# Designing a nanobody against an AlpA family regulator

The target is a bacterial transcriptional regulator of the AlpA family, or possibly one domain of it.

Target sequence: MARTLHFNQSNPIPGTGFLRLAQIVGDVKQEIPPLLPISKTAWYNGVKSGIYPKPIQLNPRTTVYKVEDIKALIERLSSQQA

The site spans target loops, including Pro12 to Leu19 and Glu31 to Pro37, and a helical surface bearing Val67, Glu68, Lys71, Ile74, Leu77 and Ser78.

Starting nanobody: QVQLQESGGGLVQAGGSLRLSCAASGSLSLILSMGWYRQAPGKQRELVAAIGIFGGIFYANSVKGRFTISRDNAANTVYLQMNSLKPEDTAVYYCNVQDISRRSLLVEYWGQGTQVTVSS

Co-folded model of the target and the binder:
Amino acid sequence: MARTLHFNQSNPIPGTGFLRLAQIVGDVKQEIPPLLPISKTAWYNGVKSGIYPKPIQLNPRTTVYKVEDIKALIERLSSQQA
Amino acid sequence: QVQLQESGGGLVQAGGSLRLSCAASGSLSLILSMGWYRQAPGKQRELVAAIGIFGGIFYANSVKGRFTISRDNAANTVYLQMNSLKPEDTAVYYCNVQDISRRSLLVEYWGQGTQVTVSS
Repeated sequence: MARTLHFNQSNPIPGTGFLRLAQIVGDVKQEIPPLLPISKTAWYNGVKSGIYPKPIQLNPRTTVYKVEDIKALIERLSSQQA
Repeated sequence: QVQLQESGGGLVQAGGSLRLSCAASGSLSLILSMGWYRQAPGKQRELVAAIGIFGGIFYANSVKGRFTISRDNAANTVYLQMNSLKPEDTAVYYCNVQDISRRSLLVEYWGQGTQVTVSS
């Protein structure tokens, strides 16, 4: 059985204003490439120390990060490479 | 409007090489990751390789050591160097781009696909 993929940008996956951890550090099983190639432990340590943004707890099982905060992090890290 | 222009596919004999390119243009804001998926007839789409804005790389086990992904951030272009090609690599290869929009939303874009055919 063949599956047809979507072939054009008129059908993108809808965006959200939140990211989950897997969307930051990647997840092979979910086929999510890493934004930042670090471990979950390194990420949590960075949150604790304040170098990475704090999460938002939407409910007891759902922890997310604001896309705005991740964008600001990326901009900061990119400027440090000058 | 975002457009993904894929190139580099074609027909090659087993053991040969191809280099895929995907250039992203249009109303992109901050490209977080770029990558390649493939789909062979009768099979599910699978992730082949992806590279993040800071150089984090993923390869599927089936292509490790044979494929190399790279990214030119200034040109918004991702490349896939495919060496030691096998008939099992025959598939349509799709470019994938994840971007943070100006409205701070994570948005994903897909290319139209390019055919790679590896003959024995």

Every structure and binding outcome here comes from computation, with no measurement behind it. Residues are numbered sequentially along each chain, not by an antibody scheme. Each swap is made in the parent, the best nanobody so far, whose binding loops are called CDR1, CDR2 and CDR3.

## Trial 1

Q: The swaps are serine 29 to tyrosine in CDR1 and leucine 106 to alanine in CDR3. Ser29 grazes target Lys71, while Leu106 rests on target Leu19 and shares a backbone hydrogen bond with target Thr16. Would this pair give a better binder?

A: No, a far worse one is predicted, with no reliable placement on the target. Lost leucine packing or added tyrosine bulk could be responsible; the trial cannot separate them.

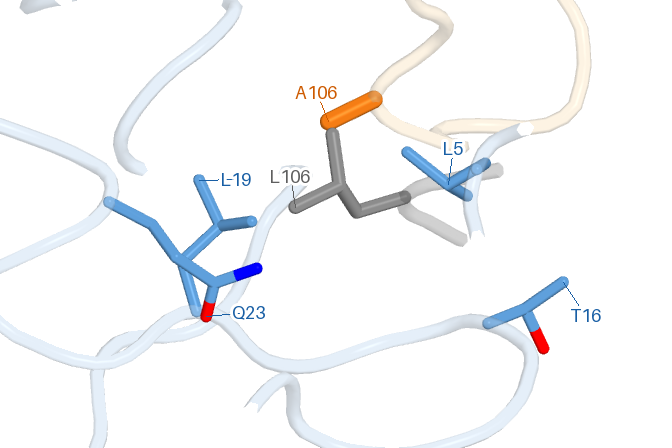
Leucine 106 to alanine, with the old side chain gray, the new one orange, and target Leu5, Thr16, Leu19 and Gln23 blue. Each close-up shows one of several predicted models, with close polar atoms joined by dashes; the discussion ignores those that don't recur across predictions.

## Trial 2

Q: Leucine 106 to methionine alters only the CDR3 residue that meets target Thr16 and Leu19. Does this variant outperform the parent?

A: No, predicted performance is on par, and the parent stays. Met106 keeps both the backbone bond and the packing, probably because it is similarly sized and hydrophobic.

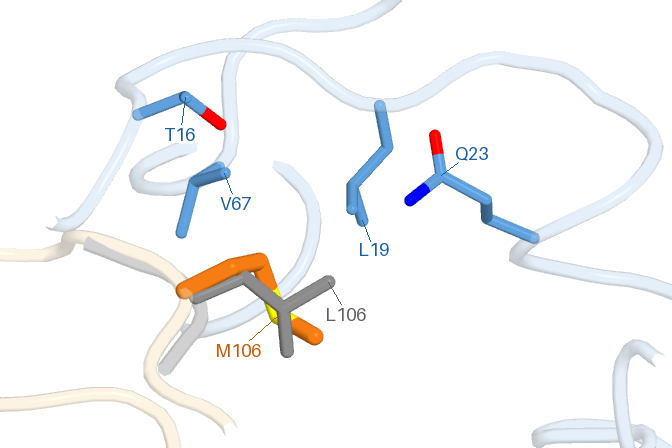
Leucine 106 to methionine beside target Thr16, Leu19, Gln23 and Val67.

## Trial 3

Q: Tyrosine 109 to tryptophan enlarges a CDR3 ring that lies against target Pro12. Is this an upgrade or a downgrade?

A: Neither; it is a sideways move in the prediction, so tyrosine remains. Trp109 also lies against Pro12, suggesting that either aromatic face suits the proline ring.

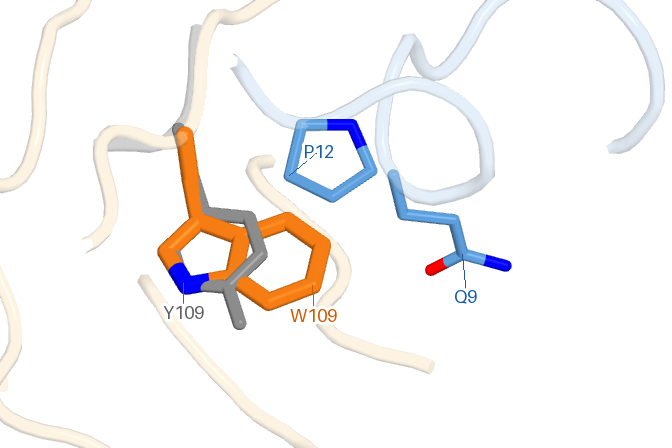
Tyrosine 109 to tryptophan near target Gln9 and Pro12.

## Trial 4

Q: Isoleucine 100 to arginine replaces a CDR3 residue nestled against target Val67 and Lys71. Does it sacrifice binding strength?

A: Yes, predicted strength falls sharply, and the swap is dropped. No dependable binding arrangement emerges. Isoleucine plausibly suits the valine and the lysine's hydrocarbon stem, whereas arginine brings extra length and a positive charge near that lysine.

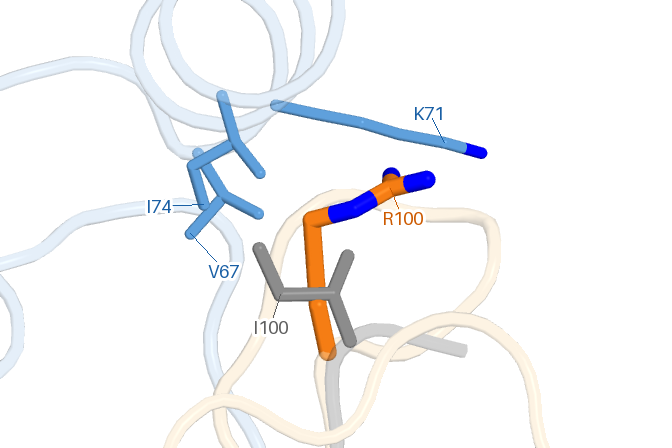
Isoleucine 100 to arginine, overlaid on the parent's pose, with target Val67, Lys71 and Ile74.

## Trial 5

Q: Alanine 50 to proline changes a CDR2 residue touching target Pro33. Would it give a better binder?

A: No, an equivalent binder is predicted, and alanine stays. Pro50 still touches Pro33, although the nanobody shifts position. Either compact, nonpolar residue seems adequate here.

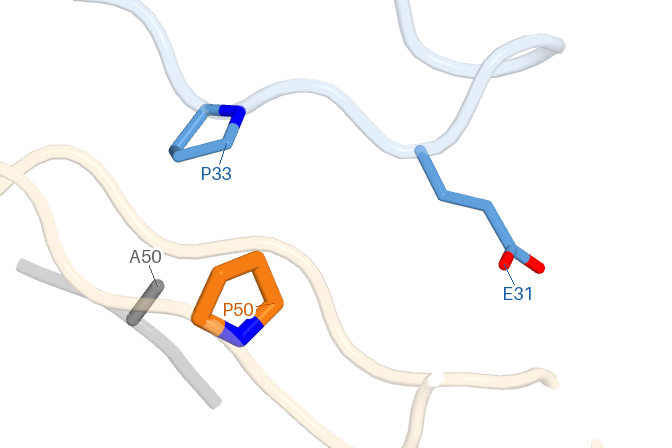
Alanine 50 to proline beside target Glu31 and Pro33.

## Trial 6

Q: Serine 33 to glutamine lengthens a CDR1 residue that has no consistent contact with the target. Is it correct to say that this variant outperforms the parent?

A: Correct; it does in the prediction, and it becomes the parent. Gln33 meets target Pro33, while binder Val107 loses its contact with target Pro12. The longer side chain probably bridges a gap that serine cannot.

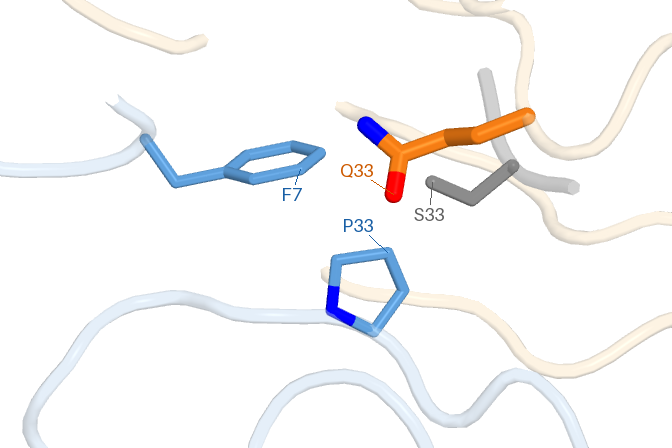
Serine 33 to glutamine near target Phe7 and Pro33.

## Trial 7

Q: Leucine 30 to glycine removes a CDR1 side chain that leans on target Lys71 and Ile74. Is this an upgrade or a downgrade?

A: A large predicted downgrade, so leucine stays. The nanobody's placement becomes uncertain. Glycine likely gives up hydrophobic contact with the helix and may also loosen the loop.

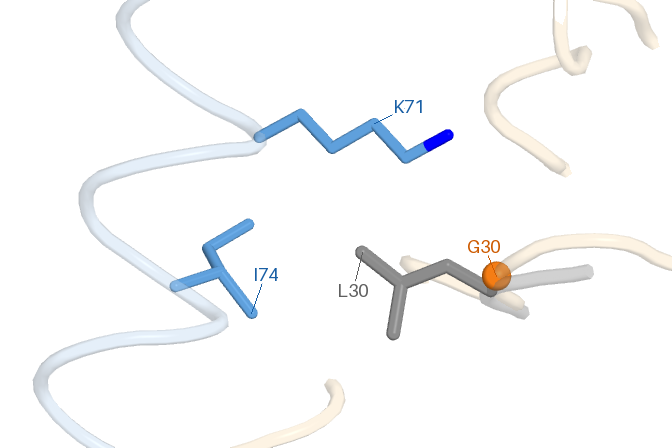
Leucine 30 to glycine beside target Lys71 and Ile74.

## Trial 8

Q: Glycine 56 to isoleucine adds a side chain where CDR2 only brushes target Pro33 and Pro34. Does it sacrifice binding strength?

A: No, predicted strength improves, and this variant becomes the parent. Ile56 fits against target Pro34, Leu36 and Pro37, and binder Leu47 gains contact with target Pro33. The branched hydrocarbon appears to cover a nonpolar patch that glycine leaves open.

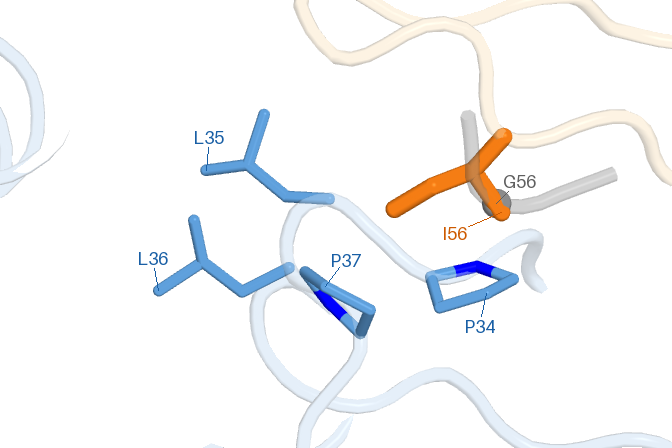
Glycine 56 to isoleucine with target Pro34, Leu35, Leu36 and Pro37.

## Trial 9

Q: Serine 101 to arginine and leucine 106 to isoleucine both alter CDR3. Ser101 lightly touches target Lys71, and Leu106 engages target Thr16 and Leu19. Would the pair give a better binder?

A: No, a much worse one is expected, and neither swap is kept. The model finds no convincing pose. Arginine may repel Lys71, or isoleucine's branch near the backbone may disturb the bond to Thr16, but neither effect is isolated.

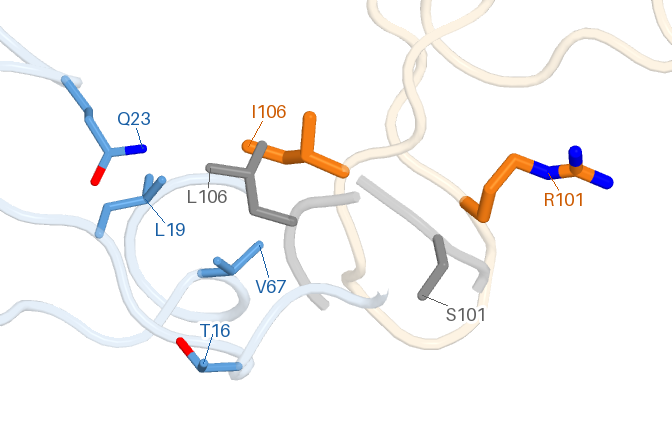
Leucine 106 to isoleucine and serine 101 to arginine, with target Thr16, Leu19, Gln23 and Val67.

## Trial 10

Q: Leucine 106 to arginine puts a charge on the CDR3 residue that bonds to target Thr16 and touches target Leu19. Does this variant outperform the parent?

A: No, it is predicted to underperform by a wide margin, so leucine stays. The pose shifts, yet Arg106 retains both interactions, so the contacts alone do not explain the loss. One possibility is the cost of holding a charge beside nonpolar Leu19.

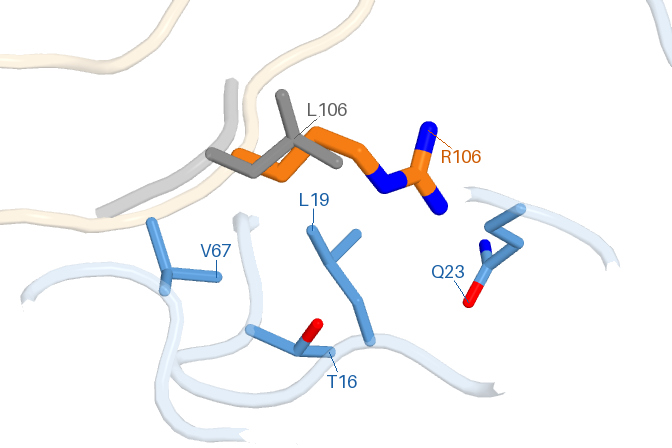
Leucine 106 to arginine beside target Thr16, Leu19, Gln23 and Val67.

## Trial 11

Q: Tyrosine 109 to serine trades the CDR3 ring on target Pro12 for a small polar group. Is this an upgrade or a downgrade?

A: A predicted downgrade, and the parent stands. Ser109 makes no lasting contact, and the nanobody moves: its Phe54 gains target Ser78, while its Leu105 leaves target Gly15. Since tryptophan is tolerated here, the missing aromatic face is the likely cause.

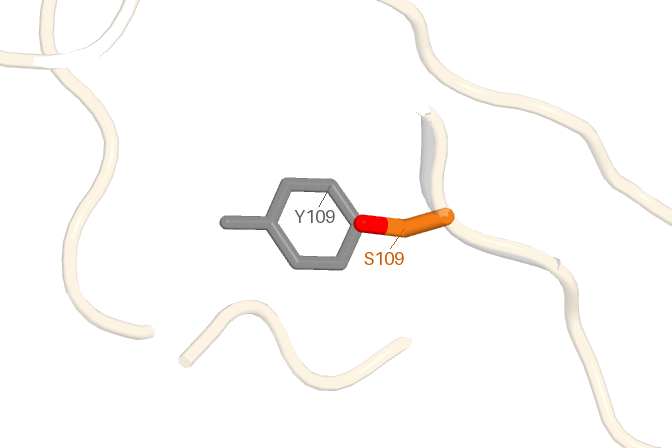
Tyrosine 109 to serine, with the parent overlaid on the variant's pose and no target residue near enough to draw.

## Trial 12

Q: Isoleucine 100 to glutamine places a neutral, polar side chain where CDR3 meets target Val67 and Lys71. Does it sacrifice binding strength?

A: Yes, a great deal of predicted strength is lost, and isoleucine stays. No trustworthy pose results. With glutamine and arginine both faring poorly, charge alone seems an insufficient explanation: the position probably needs isoleucine's hydrophobicity or shape.

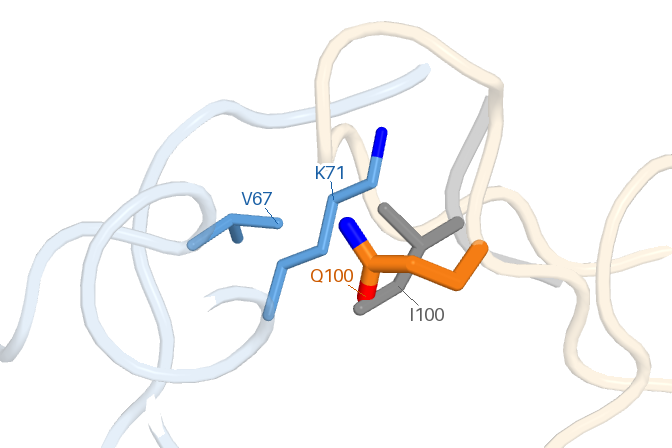
Isoleucine 100 to glutamine, overlaid on the parent's pose, with target Val67 and Lys71.

## Trial 13

Q: The swaps are phenylalanine 54 to valine in CDR2 and leucine 106 to proline in CDR3. Phe54 sits against target Leu36 and Ile74, and Leu106 meets target Thr16 and Leu19. Would they give a better binder?

A: No, the computed result is far worse, and both are discarded. The binding geometry is unresolved. Valine has less reach than phenylalanine, and proline lacks the backbone NH that the Thr16 bond may need, so either or both could be responsible.

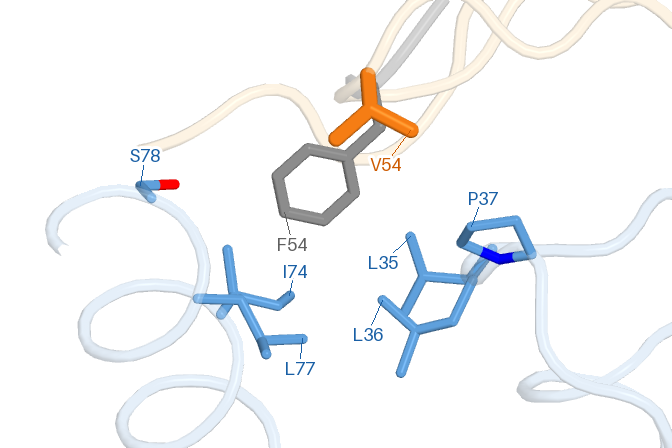
Phenylalanine 54 to valine, overlaid on the parent's pose, with target Leu35, Leu36, Pro37, Ile74, Leu77 and Ser78.

## Trial 14

Q: Tyrosine 109 to glutamate puts an acidic residue at CDR3's contact with target Pro12. Is it correct to say that this variant outperforms the parent?

A: Incorrect; it greatly underperforms in the prediction, and tyrosine stays. Glu109 holds no stable contact, and the pose changes. Binder Leu105 leaves target Gly15 and Thr16, although binder Leu106 gains a backbone hydrogen bond to Gly15. Glutamate, like serine, lacks a ring, and its charge may add a further penalty.

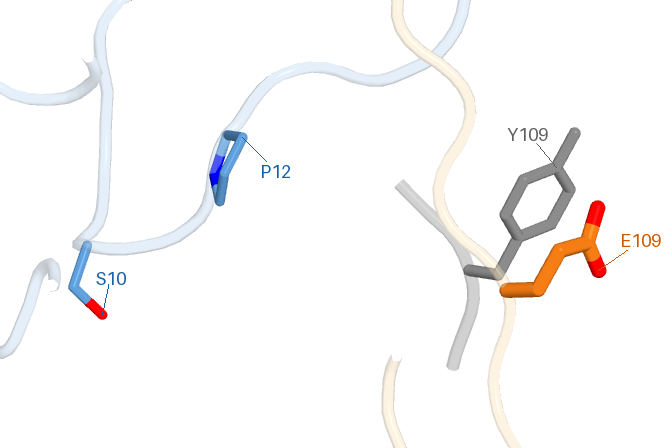
Tyrosine 109 to glutamate near target Ser10 and Pro12.

## Trial 15

Q: Isoleucine 53 to tryptophan enlarges a CDR2 residue that skims target Leu35 and Ile74. Is this an upgrade or a downgrade?

A: A predicted downgrade, so the swap is dropped. Trp53 presses on Ile74 and hydrogen bonds to target Ser78, and binder Phe54 reaches target Gln81. These gains do not explain the result, though the bulky ring may strain the surrounding fit.

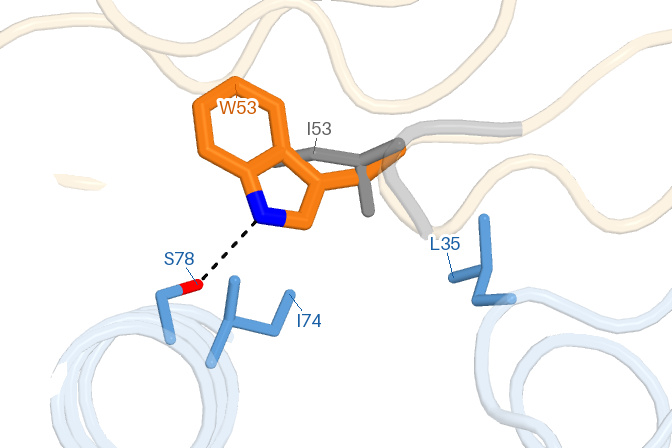
Isoleucine 53 to tryptophan with target Leu35, Ile74 and Ser78.

## Trial 16

Q: The swaps are leucine 32 to isoleucine in CDR1 and phenylalanine 58 to tryptophan in CDR2. Leu32 touches target Leu35, and Phe58 touches target Pro33. Do they sacrifice binding strength?

A: No, predicted strength improves, and both are kept. Ile32 retains Leu35, while Trp58 spans target Glu31 as well as Pro33. The broader ring may cover the loop better, or isoleucine may fit more snugly; neither swap can be credited alone.

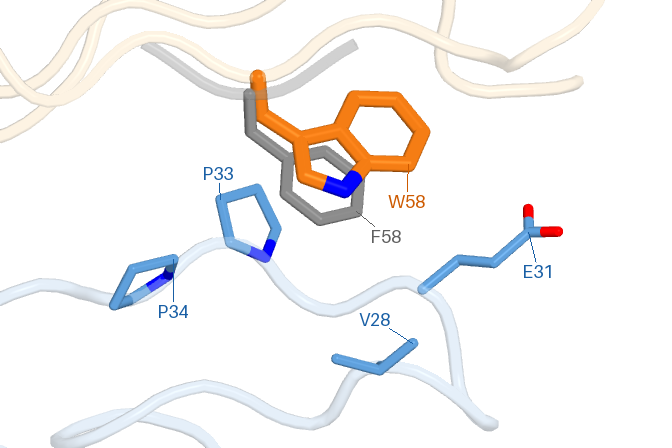
Phenylalanine 58 to tryptophan with target Val28, Glu31, Pro33 and Pro34.

## The resulting design

The best design combines serine 33 to glutamine, glycine 56 to isoleucine, leucine 32 to isoleucine and phenylalanine 58 to tryptophan. It is predicted to bind far better than the starting nanobody, with a confidently modelled interface.

Final sequence: QVQLQESGGGLVQAGGSLRLSCAASGSLSLIIQMGWYRQAPGKQRELVAAIGIFGIIWYANSVKGRFTISRDNAANTVYLQMNSLKPEDTAVYYCNVQDISRRSLLVEYWGQGTQVTVSS

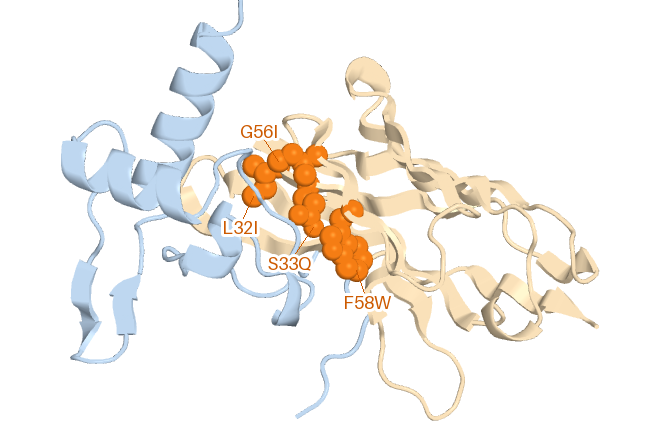
The whole final complex, with the target pale blue, the binder pale orange and side chains that differ from the start as orange spheres.

## What this target wants

Along the target loop from Glu31 to Pro37, the predictions favor broad, mostly nonpolar coverage: isoleucine at binder position 56, a compact residue at 50, and Ile32 together with Trp58. Glutamine is preferred to serine at binder position 33, although its contact is not prominent in the final model.

Against the target helix, they favor hydrophobic side chains. Binder Ile100 covers target Val67 and Lys71, and binder Phe54 bridges target Leu36 and the helix. Binder Leu30 is also worth keeping, though it too is absent from the main final contacts.

Near the target's N terminus, they favor an aromatic ring at binder position 109 against target Pro12, and leucine or methionine at binder position 106, its backbone bonded to target Thr16.

In the binder, the predictions argue against polar or charged residues at 100, arginine at 106, glycine at 30, loss of the ring at 109, and tryptophan at 53, despite the contacts it adds.